Biochemist: Our target is an HTH merR-type domain-containing protein from Actinomycetes: MQQIGEVATRVGLSLRTIRHWDELGLVTPSARSTGGFRLYTEDDVERLRFVKTLKPLDLGLDQIRALMAVIDGARADLDAGRPVGDDARDRLALYRTAAESRIEALHARIHGLELLSRELRALSEPRTGDADD

The starting minibinder has 68 residues: SRYRRMLAMAREFLRDFAAANDLDDPEALEAYRQIRRGLLAQLEAVKAEDEDEDEDEEEEEFDDEDDD

Modelled complex:
Amino acid sequence: MQQIGEVATRVGLSLRTIRHWDELGLVTPSARSTGGFRLYTEDDVERLRFVKTLKPLDLGLDQIRALMAVIDGARADLDAGRPVGDDARDRLALYRTAAESRIEALHARIHGLELLSRELRALSEPRTGDADD
Amino acid sequence: SRYRRMLAMAREFLRDFAAANDLDDPEALEAYRQIRRGLLAQLEAVKAEDEDEDEDEEEEEFDDEDDD
Repeated sequence: MQQIGEVATRVGLSLRTIRHWDELGLVTPSARSTGGFRLYTEDDVERLRFVKTLKPLDLGLDQIRALMAVIDGARADLDAGRPVGDDARDRLALYRTAAESRIEALHARIHGLELLSRELRALSEPRTGDADD
Repeated sequence: SRYRRMLAMAREFLRDFAAANDLDDPEALEAYRQIRRGLLAQLEAVKAEDEDEDEDEEEEEFDDEDDD
């Protein structure tokens, strides 16, 4: 298990963010040391990474918490050899569609920036052969 | 029906998204609209499924027996 300082470096989050997510119950350390220090397992570190990857979707903290709960339940069912329930599958599909819609929009913005970059390059770079073709 | 359950889930999602973001911000409003569009398309597909099932279930409605 690792303490918060090492974890912050590994996942690229501030200490304040990691503490805040613990206080919100979003990602809780699996243990505390005898001195009361937060101790994170590898699974806890992966949960921090997951929440970090969700940040660009602009989901609220309650939406992130709800998504994590549905994922945890679905994983537990699969681990127990049970199928994922219909309500959980429908909810996951809704979150997937929301994420895919944001991904599509982000791709359109990337394309727009690529077009700008090409124009700026063309305007800023010297021409070869001075005789404009 | 599945359509009605998913419609309720989508409304909840959009309400929670709007509460977590400032929709006076043009970027946040654009994100909201893009998500709404994707969810509506998904719901139309679900609605088509439920209409097939609802046709079968409507044939079994009890208008003749229990509805007064």

Where do they meet?

Structural biologist: The binder's first two helices cover target residues 56 to 63 and 86 to 109. There the target offers hydrophobic Leu59, Leu94, Tyr95 and Ala98, acidic Asp58 and Asp90, and basic Arg102 and Arg109. All structures and effects here are computed by a prediction model, with nothing measured in a lab.

Biochemist: What does A48E do to the binder?

Structural biologist: Ala48, in helix 2, has no stable target contact. Predicted affinity is essentially unchanged. Glutamate finds no partner either, and the start remains the running best.

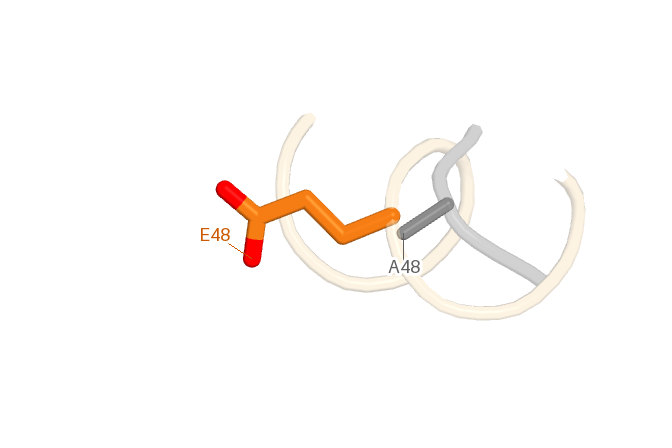
A48E, with no target residue near enough to draw; close-ups show old side chains gray, new ones orange and target residues blue. Here and below, any dashes link polar atoms that lie close in one sampled model; the discussion ignores those that don't recur across predictions.

Biochemist: And D16N/A20L/G38S?

Structural biologist: In helix 1, Asp16 rests against target Gln63 and Ala20 grazes target Gly60; Gly38, in helix 2, skims target Thr97 and Ser101. Predicted affinity falls, so the design is dropped. The binder cannot be placed reliably. Enlarging two small residues may crowd the interface, but no change is isolated.

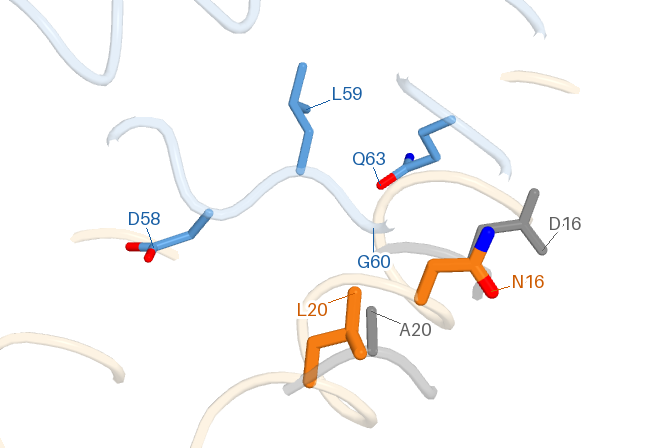
D16N/A20L with target Asp58, Leu59, Gly60 and Gln63.

Biochemist: What about F17W?

Structural biologist: Phe17, in helix 1, lies against target Asp58. Predicted affinity rises sharply, making this the running best. Trp17 contacts target Asp58 and Leu59 and hydrogen-bonds to the backbone of Leu57 and Asp58. Its larger ring carries an NH donor that phenylalanine lacks, which probably anchors it at this target loop.

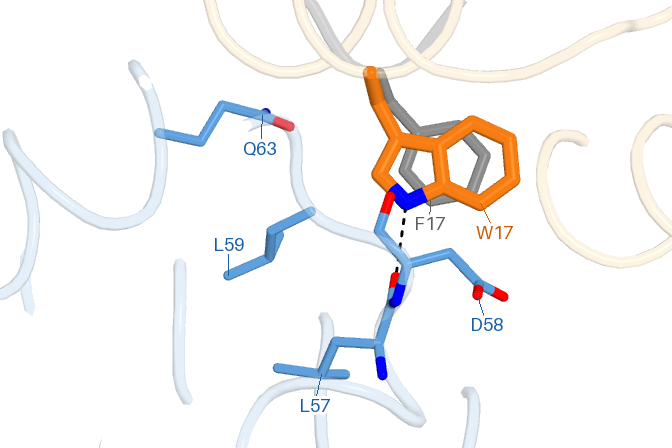
F17W with target Leu57, Asp58, Leu59 and Gln63.

Biochemist: How does R2Y fare?

Structural biologist: Arg2, in helix 1, leans on target Asp90 and forms a salt bridge with it. Predicted affinity decreases, and arginine stays. Tyrosine still touches Asp90 and hydrogen-bonds to it, likely a poor substitute for charge pairing. Binder Glu27 also loses its bridge to target Arg109, and binder Gln42 its hydrogen bond to target Ala93 and packing against Thr97.

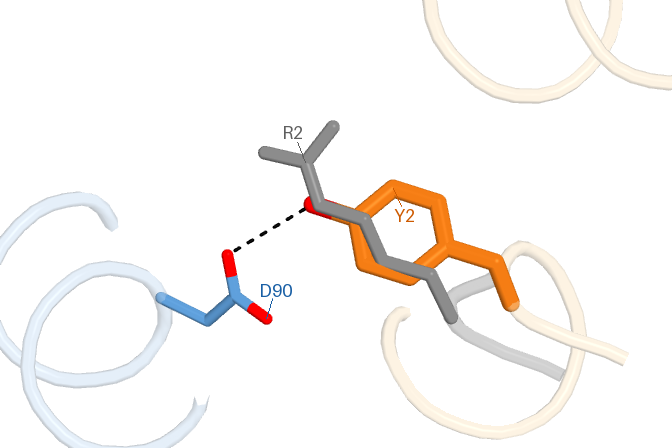
R2Y with target Asp90.

Biochemist: And R2F?

Structural biologist: This replaces the same partner of target Asp90. Predicted affinity falls steeply, so Arg2 again stays. No dependable binding arrangement emerges. Phenylalanine offers neither charge nor a hydroxyl, which may be why it fares worse than tyrosine.

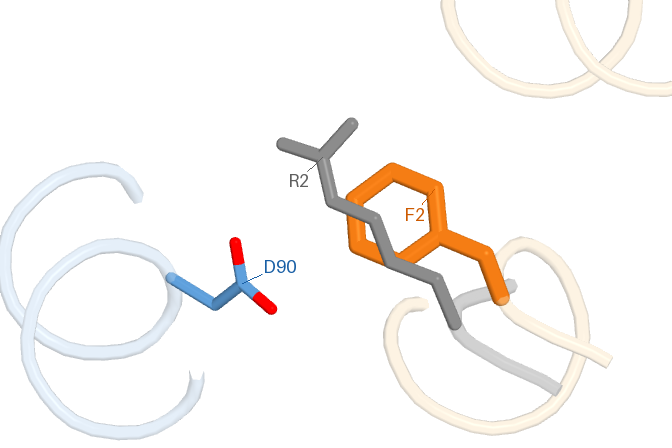
R2F with target Asp90.

Biochemist: What happens with D16E/A31R/L39K?

Structural biologist: Asp16 touches target Gln63; in helix 2, Ala31 meets target Arg102, and Leu39 covers target Leu94 and Thr97. A large decrease in predicted affinity rules the design out. Its placement is uncertain. Arginine facing arginine and lysine on a hydrophobic patch are both plausible causes.

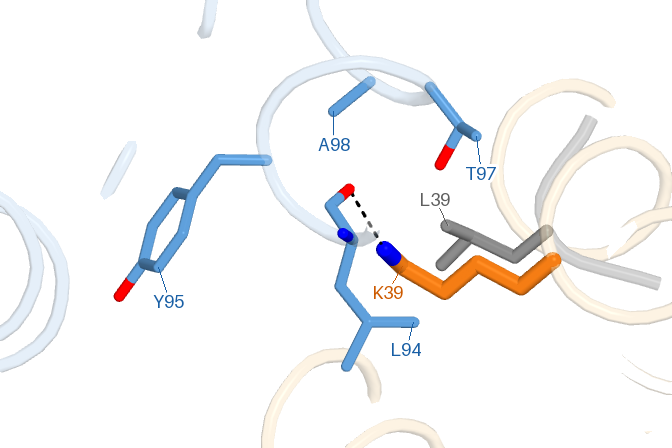
L39K with target Leu94, Tyr95, Thr97 and Ala98.

Biochemist: And with R2A/R5M/L39I?

Structural biologist: Arg2 pairs with target Asp90, its helix neighbour Arg5 with target Asp87 and Asp90, and Leu39 sits on target Leu94 and Thr97. Predicted affinity falls far below that of the running best, which stands. The new contacts are unresolved. Removing both positive charges is a likely cause, though isoleucine's branching could contribute.

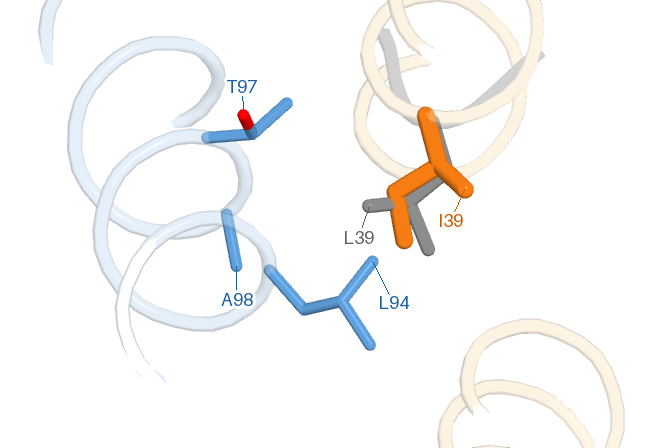
L39I with target Leu94, Thr97 and Ala98.

Biochemist: What does A28K do?

Structural biologist: Ala28, in helix 2, makes no lasting target contact. Predicted affinity increases, and the change is kept. Lys28 forms a salt bridge with target Asp58, apparently reaching a charge that short, neutral alanine cannot use.

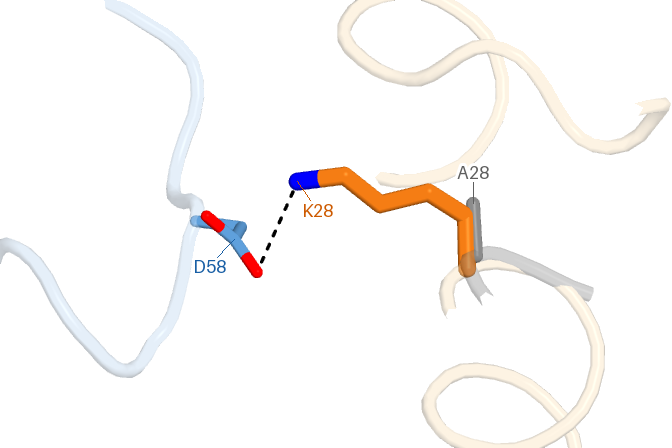
A28K with target Asp58.

Biochemist: How about F13V/Q34K?

Structural biologist: Phe13, in helix 1, nestles among target Leu59, Tyr95 and Ala98, with a backbone hydrogen bond to Gln63. Gln34, in helix 2, touches target Ala105. Predicted affinity decreases greatly, and neither change is kept. Val13 only brushes target Gln63 and Tyr95. Lys34 contacts target Glu104 and Ala105, with a backbone hydrogen bond to Ser101, while binder Lys28 ends up near like-charged target Arg102. Lost aromatic packing seems the likeliest cause, though it is not isolated.

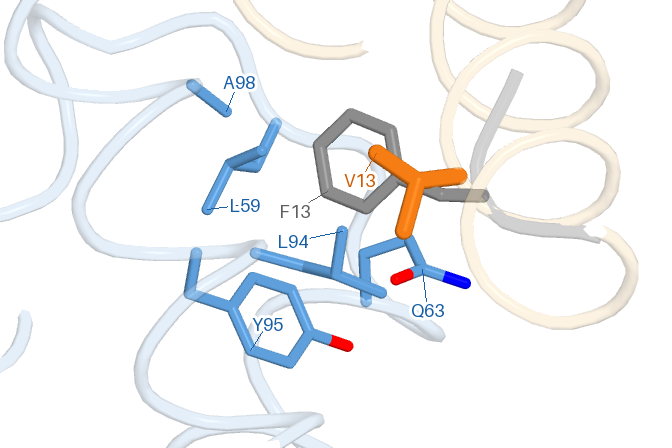
F13V with target Leu59, Gln63, Leu94, Tyr95 and Ala98.

Biochemist: What comes of A31M/Q34D/L39F?

Structural biologist: Ala31 touches target Arg102, Gln34 target Ala105, and Leu39 target Leu94 and Thr97. Predicted affinity rises, and all three changes join the running best. Met31 spans target Asp58 and Arg102, Asp34 makes a backbone hydrogen bond to target Ser101, and Phe39 adds target Ala98 to leucine's contacts. Binder Ile35 loses target Arg102. Fuller packing may explain the gain, but the credit belongs to the set.

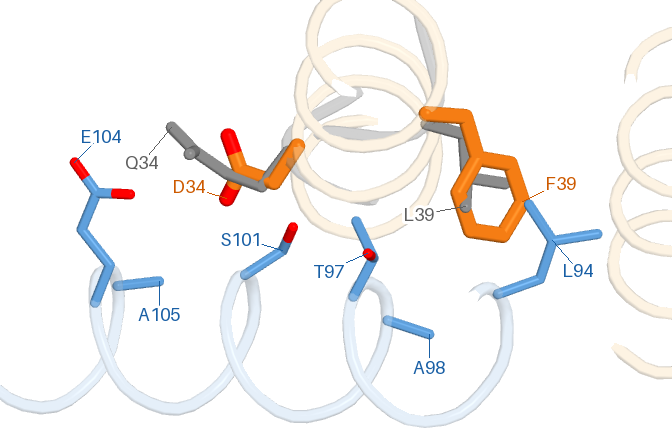
L39F/Q34D with target Leu94, Thr97, Ala98, Ser101, Glu104 and Ala105.

Biochemist: And R2I/F13M/K28A?

Structural biologist: Arg2 and Lys28 pair with target Asp90 and Asp58 respectively, and Phe13 contacts target Leu59, Tyr95, Ala98 and Gln63. Predicted affinity falls heavily, so the design is discarded. Ile2 and Ala28 hold no steady contacts, and Met13 lies on target Leu94 and Tyr95. Binder Trp17 trades target Asp58 for Tyr95 and Ala98. The lost salt bridges and rearranged packing may both matter.

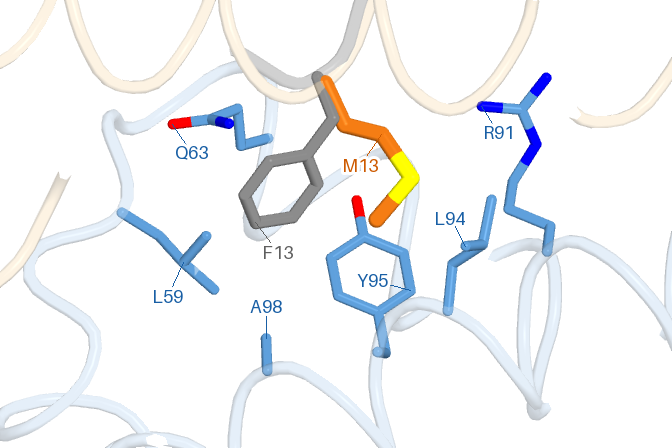
F13M with target Leu59, Gln63, Arg91, Leu94, Tyr95 and Ala98.

Biochemist: What about Q42L?

Structural biologist: Gln42, in helix 2, hydrogen-bonds to the target's Thr97 and Ala93 backbone. Predicted affinity holds about level, and the running best stands. Leucine settles against target Ala93 and Leu94, perhaps offsetting the lost bonds with hydrophobic contact.

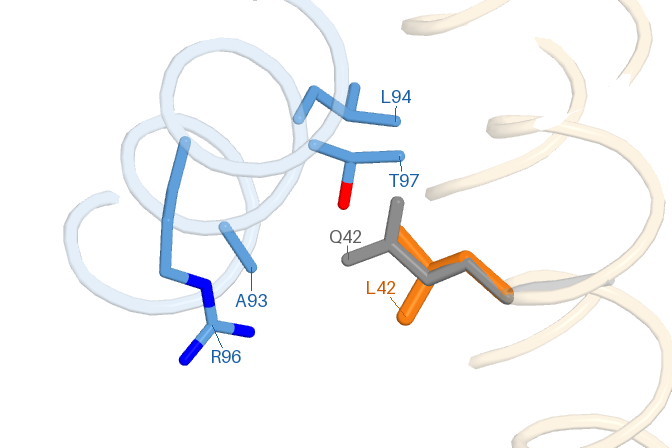
Q42L with target Ala93, Leu94, Arg96 and Thr97.

Biochemist: And A8P/Q42L?

Structural biologist: Ala8, in helix 1, has no regular target partner, and Gln42 makes those same bonds. Predicted affinity increases, so both changes carry forward. Leu42 touches target Ala93, Pro8 stays off the interface, and binder Ala10 replaces Met9 against target Leu94. Since Q42L alone is neutral, proline seems to matter, by itself or with leucine. It usually disrupts helices and might shift this one, but the contacts do not clearly explain the gain.

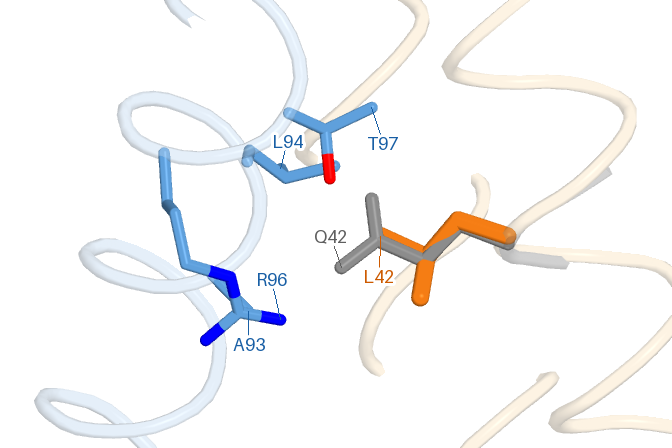
Q42L, from A8P/Q42L, with target Ala93, Leu94, Arg96 and Thr97.

Biochemist: How does A45P/D64A fare?

Structural biologist: Neither Ala45, in helix 2, nor Asp64, in a loop, steadily engages the target. Predicted affinity decreases, and both are retained. Their replacements find no partners, while binder Met9 loses target Asp87 and binder Met31 loses target Asp58. Proline may distort helix 2, though the cause is unclear.

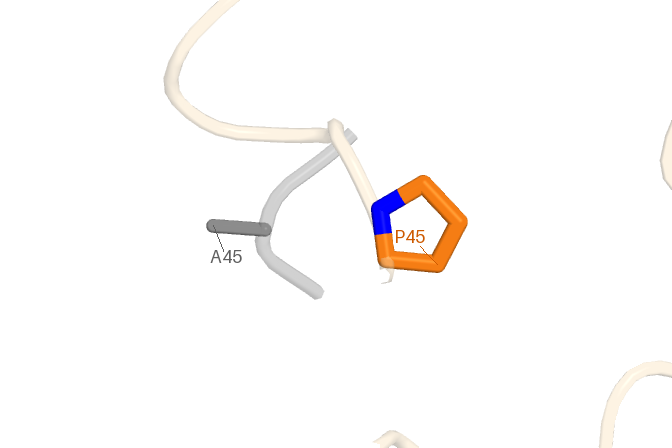
A45P, with no target residue close enough to draw.

Biochemist: What about D54E/D56E/E60A?

Structural biologist: Asp54 and Asp56, in helix 3, and Glu60, in a loop, lack stable target contacts. Predicted affinity barely moves, so the changes are left out. The new residues are equally unengaged, which probably explains it.

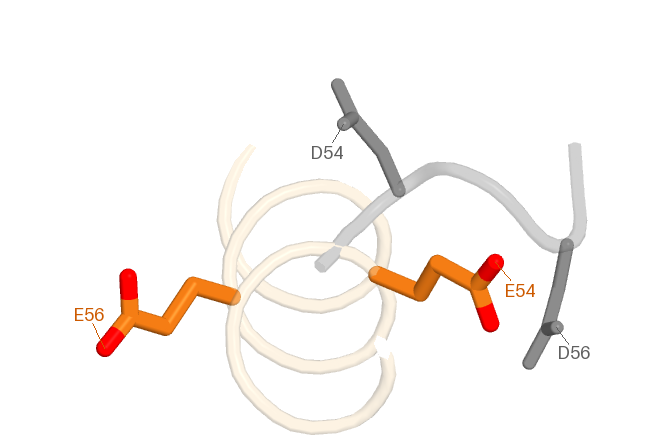
D54E/D56E, with no target residue close enough to draw.

Biochemist: And A20L alone?

Structural biologist: Ala20 lightly touches target Gly60. Predicted affinity falls sharply, and alanine stays. Leucine presses against Gly60, but binder Ala10, Trp17 and Met31 lose their packing with target Leu94, Leu59 and Asp58 respectively. The added bulk probably wedges the surfaces apart.

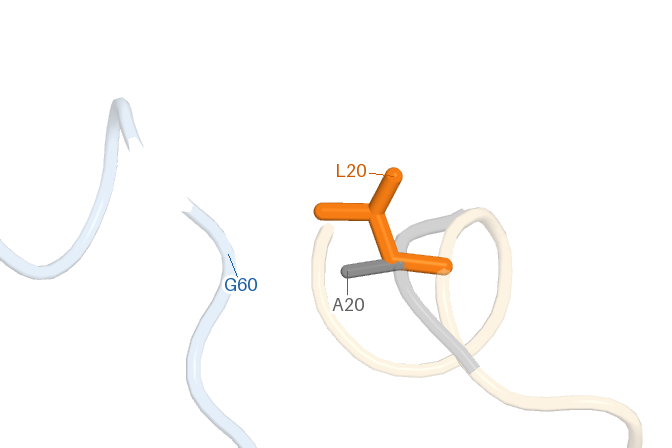
A20L with target Gly60.

Biochemist: Which design is best overall?

Structural biologist: The one carrying A8P/F17W/A28K/A31M/Q34D/L39F/Q42L, with a confidently modelled interface and predicted affinity far above the start: SRYRRMLPMAREFLRDWAAANDLDDPEKLEMYRDIRRGFLALLEAVKAEDEDEDEDEEEEEFDDEDDD

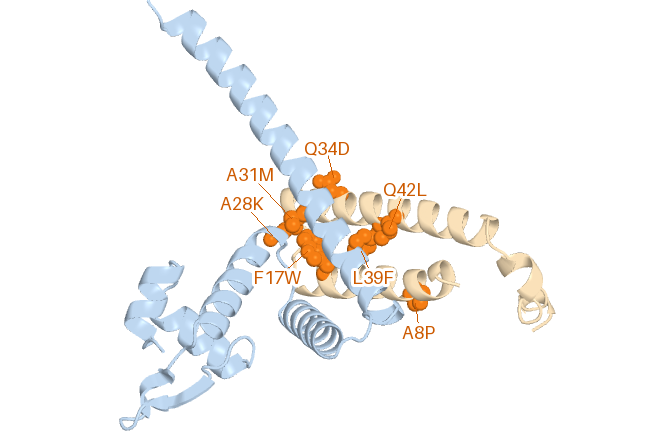
The final complex, with the target pale blue, the binder pale orange and side chains that differ from the start as orange spheres.

Biochemist: So what does this target want from a binder?

Structural biologist: The predictions favor an aromatic core: Phe13 against target Leu59, Tyr95 and Ala98, and Trp17 hydrogen-bonding to the target backbone at Leu57 and Asp58. They favor positive charges around it, with Arg2 and Arg5 at target Asp90 and Lys28 at target Asp58, while binder Glu27 pairs with target Arg109. Hydrophobic Met31 and Phe39 are favored as a set with Asp34, and position 42 accepts glutamine or leucine.

They argue against bulk at binder position 20 and losing the charge at 2. Less certainly, since these changes come in combinations, they disfavor replacing the ring at 13, lysine at 39 and proline at 45.